Student: The target is bacterial ribosome-binding factor A: MESIRQRKIADQIKKLVSLIVDQKIKDPNKGFITVTHVKMSGDLRIASIYFSVLGDKEQAQKSLQVLNRAKNFIRSEMAPHLKLRFIPELRFFIDDTLEYANHIEQLLAKIKKQENEK

The starting binder is a nanobody, numbered sequentially along its chain: QVQLVESGGGLVQAGGSLRLSCAASGSTSGIEVVGWYRQAPGKQRELVAAIRIRGRTYYGDFVKGRFTISRGNAKNTVYLQMNSLSVEDTAVYYCAANVEDASGRLLNYWGQGTQVTVSS

A model of the two together, with the target as the first chain:
């Protein structure tokens, strides 16, 4: 269950990352990225950033690589605008509803297997 | 549930101009981004230009100020004005859109493409 504080910070990060990616990342492989939502961990130390790209899956993979290379730069640019004790670690995910749902189901299946083997 | 239909492609002499149109129909209220890709034989598909519905435009480096993307005021139509065309601009041009669904996710839609051929 997401707290009001988690949602507020997620909304802030969504806006900051969107602006930084649009205006300050200059990589020919970036593509046209739209941040769709951000999910904060309970301790506010991890921001999971979901994005879509205009185009196909090949371009989305290139965009993911660009964002991952720029991870520390994005953290540095957003840090002055956040009032947090710790600036969160950024994790980028392509926002594909079917692939995301399948990934979650696979993770849940792995957890069930581990529980049964105990 | 968005359909994209391109028009305006064709044969043009080098140095000439074409205007491509992308008309969107269906559930168009969720359109957030519309853009143009192109693909020449044996080459990878590349982003030509894109426009956010409430924002800025983007152009590929190869455009070099020759193309302009714009929106039609009265319709869900996006235009690509292509000036100073050269043989290297010969490709199939595809309209693409990011459309927000009820859950807030962006879905991709593609048109069928329109051929642009530039003769020397």
């Amino acid at each position: 269950m997401e707290s009001i504080r988690q949602r507020k910070i997620a909304d802030q990060i969504k806006k900051l990352v969107s602006l930084i990616v649009d205006q300050k990342i200059k990589d020919p492989n970036k593509g046209f990225i739209t941040v769709t939502h951000v999910k904060m961990s309970g301790d506010l130390r991890i921001a999971s950033i979901y994005f879509s790209v205009l185009g196909d899956k090949e371009q989305a993979q290139k965009s993911l690589q660009v964002l991952n290379r720029a991870k520390n730069f994005i953290r540095s640019e957003m840090a002055p605008h956040l009032k947090l004790r710790f600036i969160p670690e950024l994790r980028f995910f392509i926002d594909d509803t079917l692939e995301y749902a399948n990934h979650i189901e696979q993770l849940l299946a792995k957890i069930k297997k581990q529980e049964n083997e105990k | 549930q968005v359909q994209l239909v391109e028009s305006g492609g064709g044969l043009v002499q080098a140095g000439g101009s074409l205007r491509l149109s992308c008309a969107a129909s269906g559930s168009t209220s969720g359109i957030e981004v519309v853009g143009w890709y192109r693909q020449a034989p044996g080459k990878q598909r590349e982003l030509v230009a894109a426009i956010r519905i409430r924002g800025r435009t983007y152009y590929g480096d190869f455009v070099k100020g020759r193309f302009t993307i714009s929106r039609g005021n009265a319709k869900n139509t996006v235009y690509l004005q292509m000036n100073s065309l050269s043989v290297e601009d010969t490709a199939v041009y595809y309209c693409a859109a990011n459309v927000e669904d009820a859950s807030g996710r962006l879905l991709n839609y593609w048109g069928q493409g329109t051929q642009v051929t530039v003769s020397s």

Where do they meet?

Tutor: Nothing here is measured; structures and outcomes alike are computed predictions. The site centres on two target strands and the adjoining loop residues Phe32 and Leu54. Binder Val33, Ala50, Arg52 and Tyr58 surround the phenylalanine, while binder Val33, Tyr37, Ala96 and Asn98 meet the leucine. The binder's Arg52 also pairs with target Asp22, its Leu106 lies across the strands, and its Asn108 hydrogen-bonds to the target backbone.

Student: Taking that design as the baseline, how does the binder swap Ala96Gly rate?

Tutor: Harmful, most likely. Ala96, in CDR3, rests its methyl group against target Leu54. Glycine removes that group and makes the backbone more flexible. Either could matter, but the variant has no reliably modelled pose to inspect.

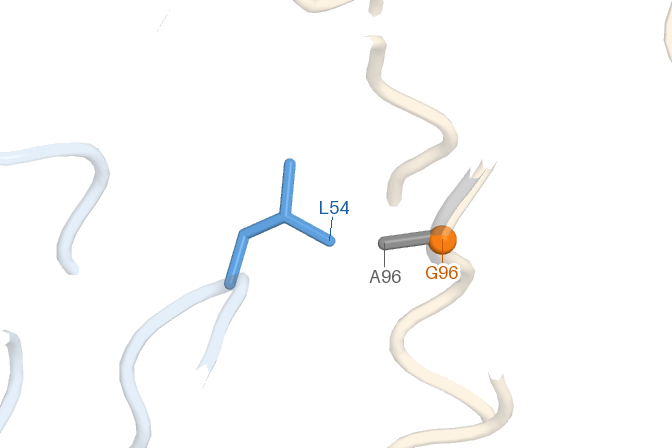
Ala96Gly overlaid on the baseline pose, with the old side chain in gray, the new residue in orange and target Leu54 in blue. These views use one predicted model apiece and draw its polar contacts as dashes; the text goes by what most predictions agree on, which may be fewer bonds.

Student: Is Val33Lys worth making?

Tutor: Probably not; binding is predicted to fall. Val33, in CDR1, touches target Phe32 and Leu54. A long, charged lysine plausibly fits badly between those hydrophobic groups, although its placement is uncertain.

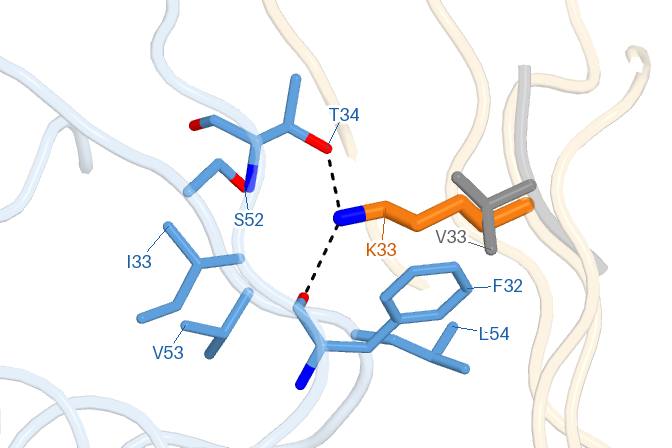
Val33Lys among target residues including Phe32, Thr34 and Leu54.

Student: Does Ala50Met make the binder stick better?

Tutor: No, predicted binding gets worse. Ala50, in CDR2, sits against target Phe32. Methionine is also hydrophobic but much longer, so it may lack room. No dependable pose emerges to confirm that.

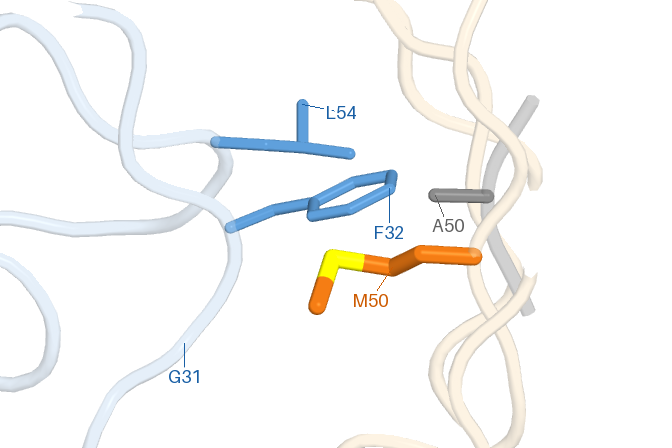
Ala50Met with target Gly31, Phe32 and Leu54.

Student: Would the Val33Ser variant lose its grip?

Tutor: No, its predicted grip tightens greatly, and it becomes the baseline. Serine keeps the contact with target Phe32 and gives up the one with target Leu54, while binder Asn98 gains a hydrogen bond to target Ser52. Given the lysine result, small size may matter more than polarity, perhaps by letting neighbours settle closer.

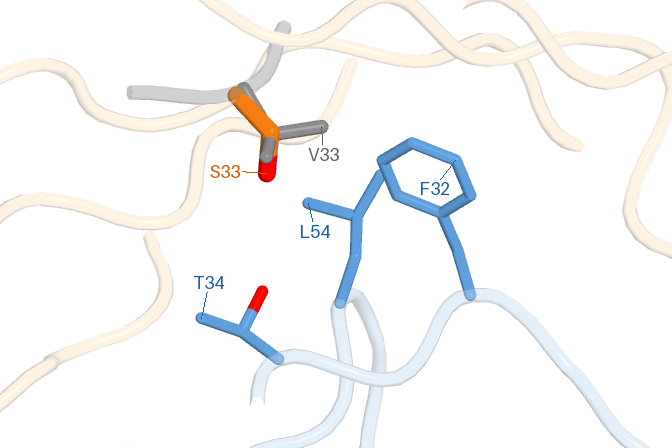
Val33Ser with target Phe32, Thr34 and Leu54.

Student: What is the impact of Leu106Ala on binding strength?

Tutor: Computed strength drops sharply. Leu106, in CDR3, spans target Thr34, Thr36 and Ser52, whereas alanine only grazes the last two. A methyl group seems too short to cover this strand surface.

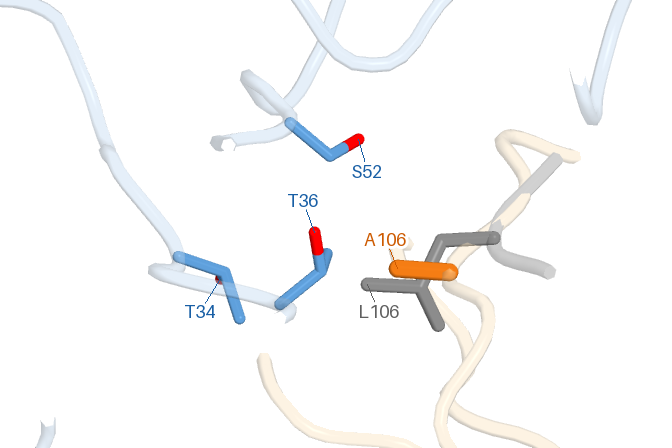
Leu106Ala with target Thr34, Thr36 and Ser52.

Student: How would you rate Arg56Phe?

Tutor: Beneficial, most likely, and it joins the baseline. This CDR2 position trades a salt bridge with target Asp22 for packing against both that aspartate and target Phe32. Binder Glu32 also gains a hydrogen bond to target Thr34. Since binder Arg52 already pairs with the aspartate, an aromatic ring may be more useful than a second positive charge.

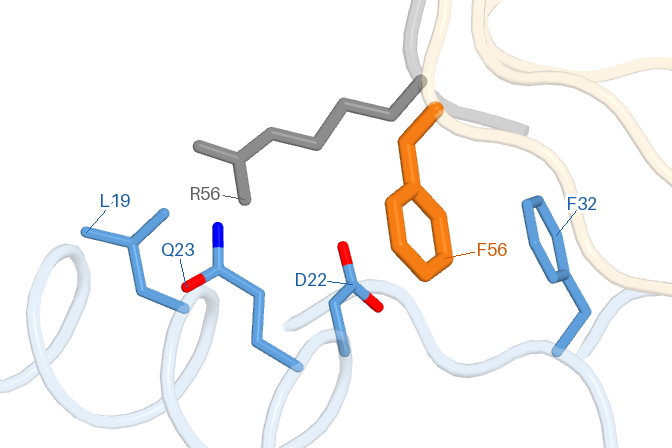
Arg56Phe with target Leu19, Asp22, Gln23 and Phe32.

Student: I'm thinking about Val34Met. Worth it?

Tutor: Not for binding; little change is expected, so valine stays. Either side chain at this CDR1 position only brushes target Leu54. Binder Ala96 packs more closely against that leucine, with no evident benefit.

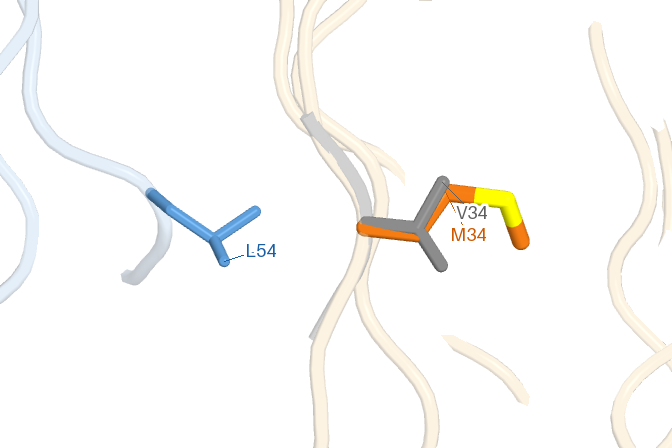
Val34Met beside target Leu54.

Student: Does Asn108Tyr help the binder hold on?

Tutor: No, it makes predicted binding much worse. Asn108, in CDR3, hydrogen-bonds to the backbone of target Val53 and Gly55. Tyrosine keeps only the first bond, though it adds packing with target Leu54 and bonds through its own backbone to target Asn102. Binder Glu32 and Asn98 lose their hydrogen bonds, and binder Leu47 leaves target Gly31, suggesting that the ring unsettles the wider interface.

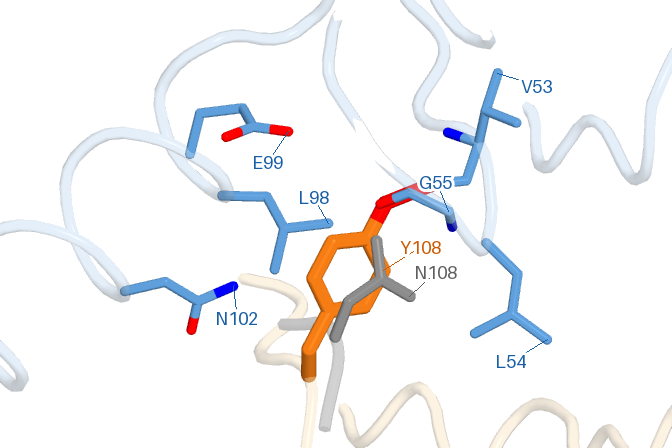
Asn108Tyr near target Val53, Leu54, Gly55 and Asn102.

Student: Would Asn108Ile loosen the grip?

Tutor: Yes, the modelled grip loosens. Isoleucine lies against target Leu54 and Gly55, and its backbone bonds to target Asn102, but both of asparagine's hydrogen bonds disappear, as does that of binder Asn98. Together, the two swaps suggest that a compact amide suits this exposed target backbone better than extra hydrophobic surface.

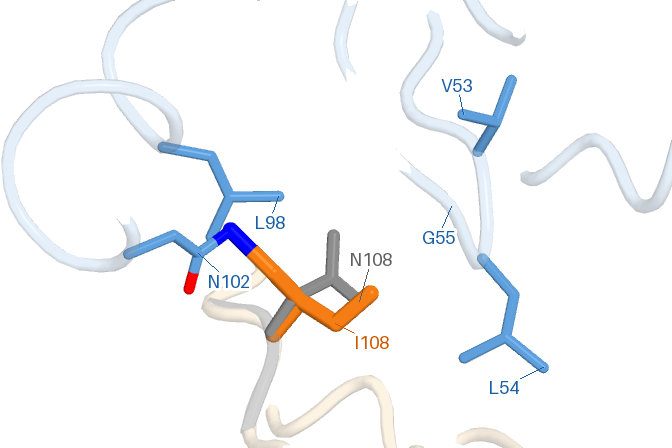
Asn108Ile near target Val53, Leu54, Gly55 and Asn102, with the baseline binder overlaid on the new pose.

Student: What does Ala96Lys do to binding strength?

Tutor: It is predicted to fall steeply. In the current baseline, Ala96 only skims target Leu54, but light contact need not mean spare room. With glycine also unfavorable, alanine may be about the size this spot accepts. The lysine variant yields no trustworthy pose, so that remains an inference.

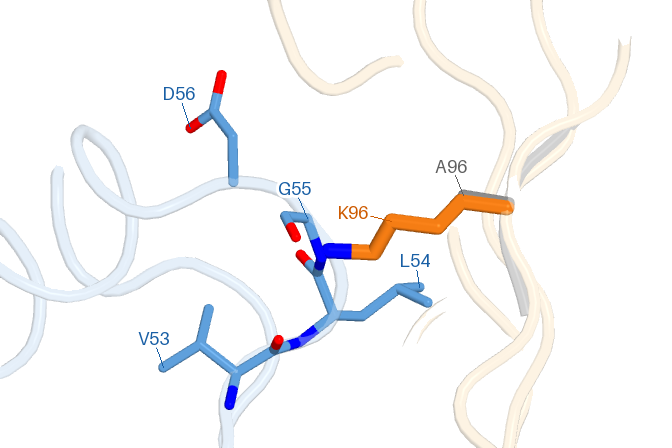
Ala96Lys overlaid on the baseline pose, beside target Val53 through Asp56.

Student: How does Leu106Ile rate?

Tutor: Most likely harmful. Isoleucine still meets target Thr34 and Thr36 but misses target Ser52, and binder Asn98 and Asn108 lose their hydrogen bonds. The side chains are the same size, so the cost probably comes from shape, with isoleucine branching nearer the backbone.

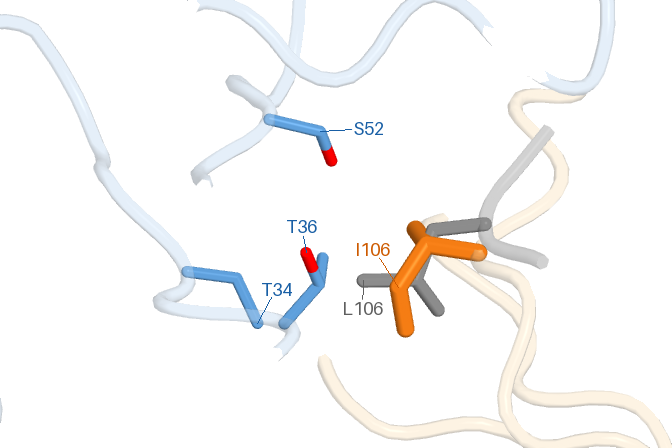
Leu106Ile with target Thr34, Thr36 and Ser52.

Student: Is Arg52Ser worth a try?

Tutor: Probably not; a large loss of binding is predicted. From CDR2, Arg52 forms a salt bridge with target Asp22, leans on target Phe32, and hydrogen-bonds to the target's Ile33 backbone and Thr34. Serine retains only the phenylalanine contact, apparently lacking the reach and charge for the rest. Binder Glu32 also loses its hydrogen bond, and binder Phe56 comes away from target Phe32.

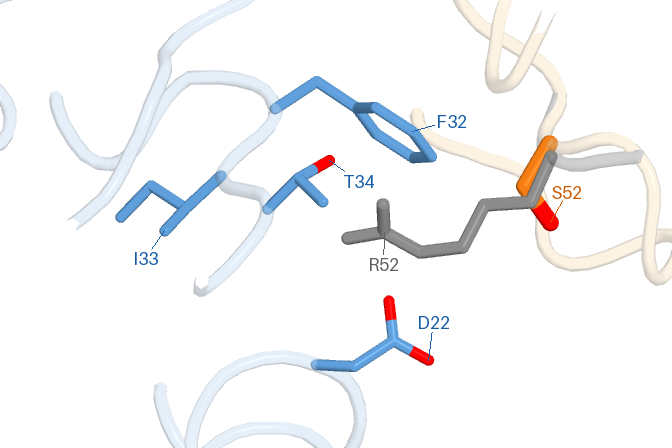
Arg52Ser with target Asp22, Phe32, Ile33 and Thr34.

Student: Does the binder stick better with Gly35Arg?

Tutor: No, it is expected to bind far worse. Gly35, in CDR1, hardly reaches target Leu54. Arginine presses against it, but the pose shifts, and binder framework residue Tyr37 loses both its packing and its hydrogen bond there. New contacts, including a salt bridge from binder Glu100 to target Lys14, do not compensate. The added bulk probably pushes the binder out of place.

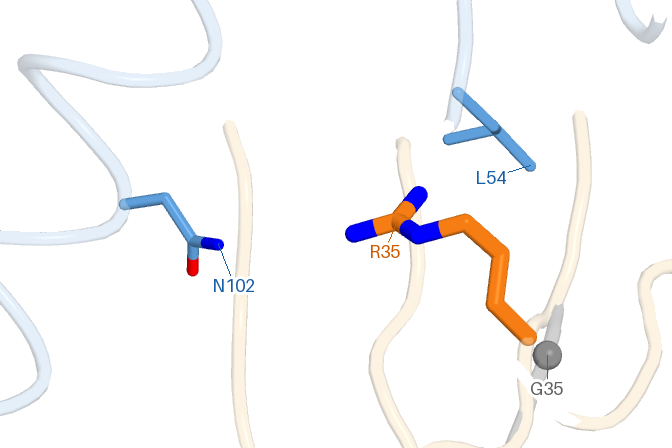
Gly35Arg near target Leu54 and Asn102, with the baseline binder overlaid on the new pose.

Student: Would Arg105Gln cost any grip?

Tutor: No, the predicted grip stays about the same, and arginine is retained. This CDR3 residue lightly touches target Thr97, while glutamine grazes target Asp96 through Glu99. Such glancing contacts seem to contribute little, with or without the charge.

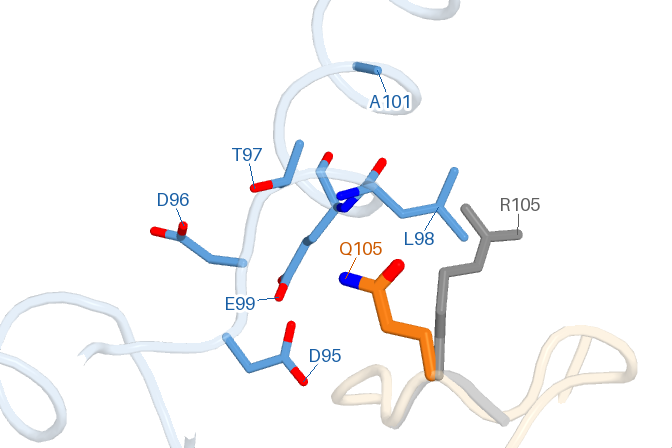
Arg105Gln alongside target Asp96, Thr97, Leu98 and Glu99.

Student: What effect does Arg52Asn have on binding strength?

Tutor: Modelled strength decreases. Like serine, asparagine keeps the contact with target Phe32 but none of arginine's polar bonds. Here, however, binder Arg54 takes over the salt bridge to target Asp22, binder Phe56 meets target Gln23, and binder Tyr58 bonds to the backbone of target Pro28. These may cushion the loss.

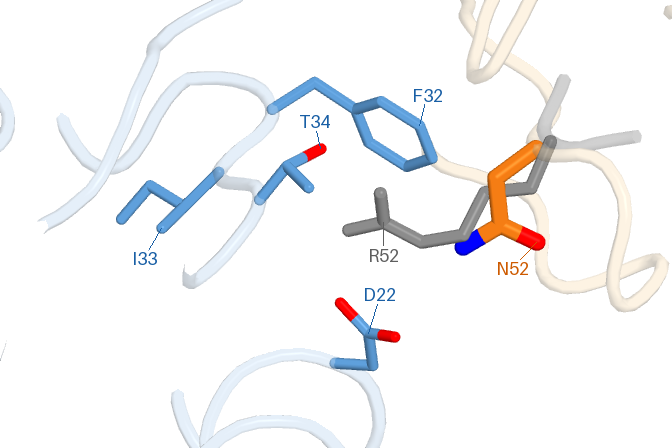
Arg52Asn with target Asp22, Phe32, Ile33 and Thr34.

Student: What is your rating of Asn98Tyr?

Tutor: Very harmful, according to the prediction. At this CDR3 position, tyrosine preserves the hydrogen bond to target Ser52 and adds packing against target Thr34 and Leu54. But binder Leu106 loses target Thr34 and Thr36, and binder Glu32 loses its hydrogen bond. The ring appears to win its contacts by displacing useful neighbours.

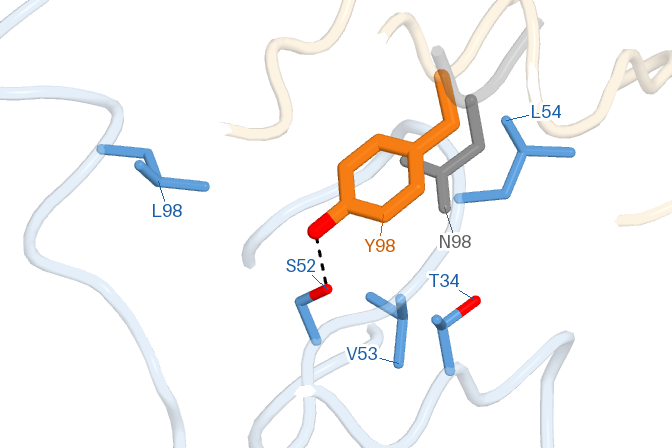
Asn98Tyr near target Thr34, Ser52, Val53 and Leu54.

Student: And Glu100Tyr, is that worthwhile?

Tutor: Probably, yes. A gain in binding is predicted, and the swap enters the baseline. Glu100, in CDR3, has no consistent target contact, and tyrosine only just reaches target Thr34. Binder Ala96 closes on target Leu54, and binder Asn98 switches its bond from target Ser52 to the target Val53 backbone. Binder Asn108 loses its bond to that backbone, and binder Leu106 leaves the serine. These mixed changes do not clearly explain the gain.

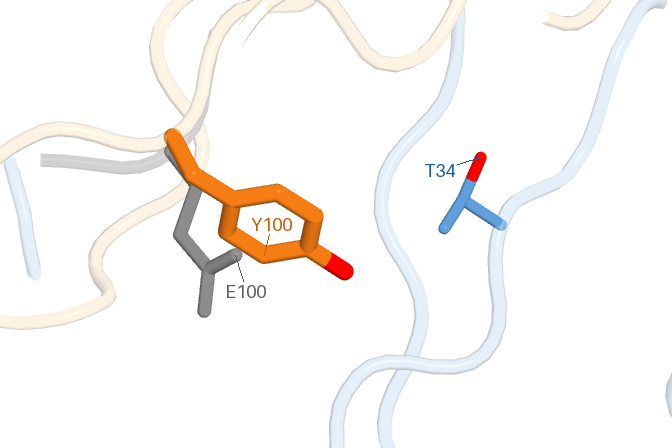
Glu100Tyr beside target Thr34.

Student: Does Leu106Gln improve the binder's hold?

Tutor: No, binding is computed to worsen. Glutamine touches target Thr36 and Ser52 but gives up target Thr34, which also loses its bond to binder Glu32. Binder Asn98 and Asn108 return to their earlier hydrogen bonds. Alongside alanine and isoleucine, this suggests that the position needs leucine's combination of reach, shape and hydrophobicity.

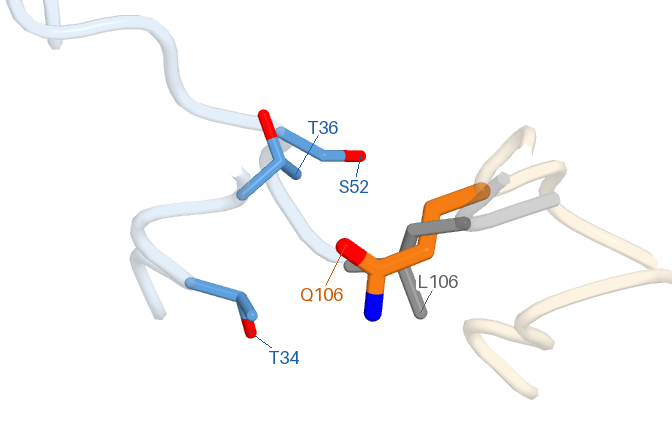
Leu106Gln with target Thr34, Thr36 and Ser52.

Student: Which variant ranks highest overall?

Tutor: Val33Ser/Arg56Phe/Glu100Tyr, which is predicted to bind far better than the start and has a confidently modelled interface. Its sequence is: QVQLVESGGGLVQAGGSLRLSCAASGSTSGIESVGWYRQAPGKQRELVAAIRIRGFTYYGDFVKGRFTISRGNAKNTVYLQMNSLSVEDTAVYYCAANVYDASGRLLNYWGQGTQVTVSS

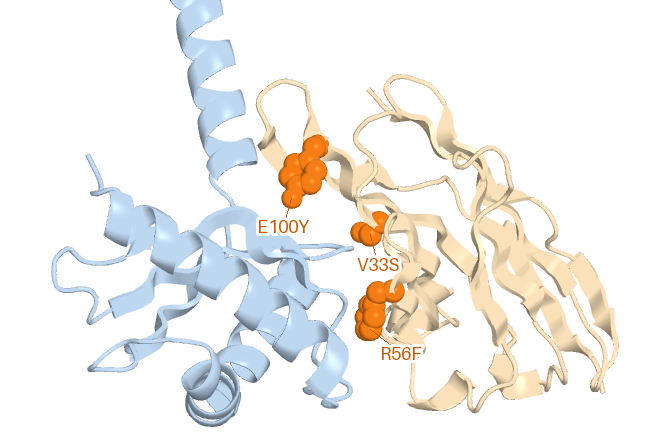
The final complex, with the target in pale blue, the binder in pale orange and the Val33Ser/Arg56Phe/Glu100Tyr side chains as orange spheres.

Student: So what does this target want from a binder?

Tutor: The predictions favor enclosing target Phe32 and Leu54 without crowding them. Around the phenylalanine, that means the binder's small Ser33 and Ala50 together with aromatic Phe56 and Tyr58. Around the leucine, it means small Gly35 and Ala96 beside the binder's Tyr37.

They also favor a long, positive arginine at binder position 52 to reach target Asp22 and the nearby strand, leucine at 106 to cover target Thr34 and Thr36, and compact asparagines at 98 and 108 for hydrogen bonds. Tyrosine is preferred to glutamate at binder position 100, for unclear reasons, while the swaps at 34 and 105 make little difference.

On the binder, the changes to avoid are long side chains at 33, 35, 50 or 96, glycine at 96, shortening Arg52, reshaping Leu106, and replacing either asparagine with something bulkier that adds contacts at its neighbours' expense.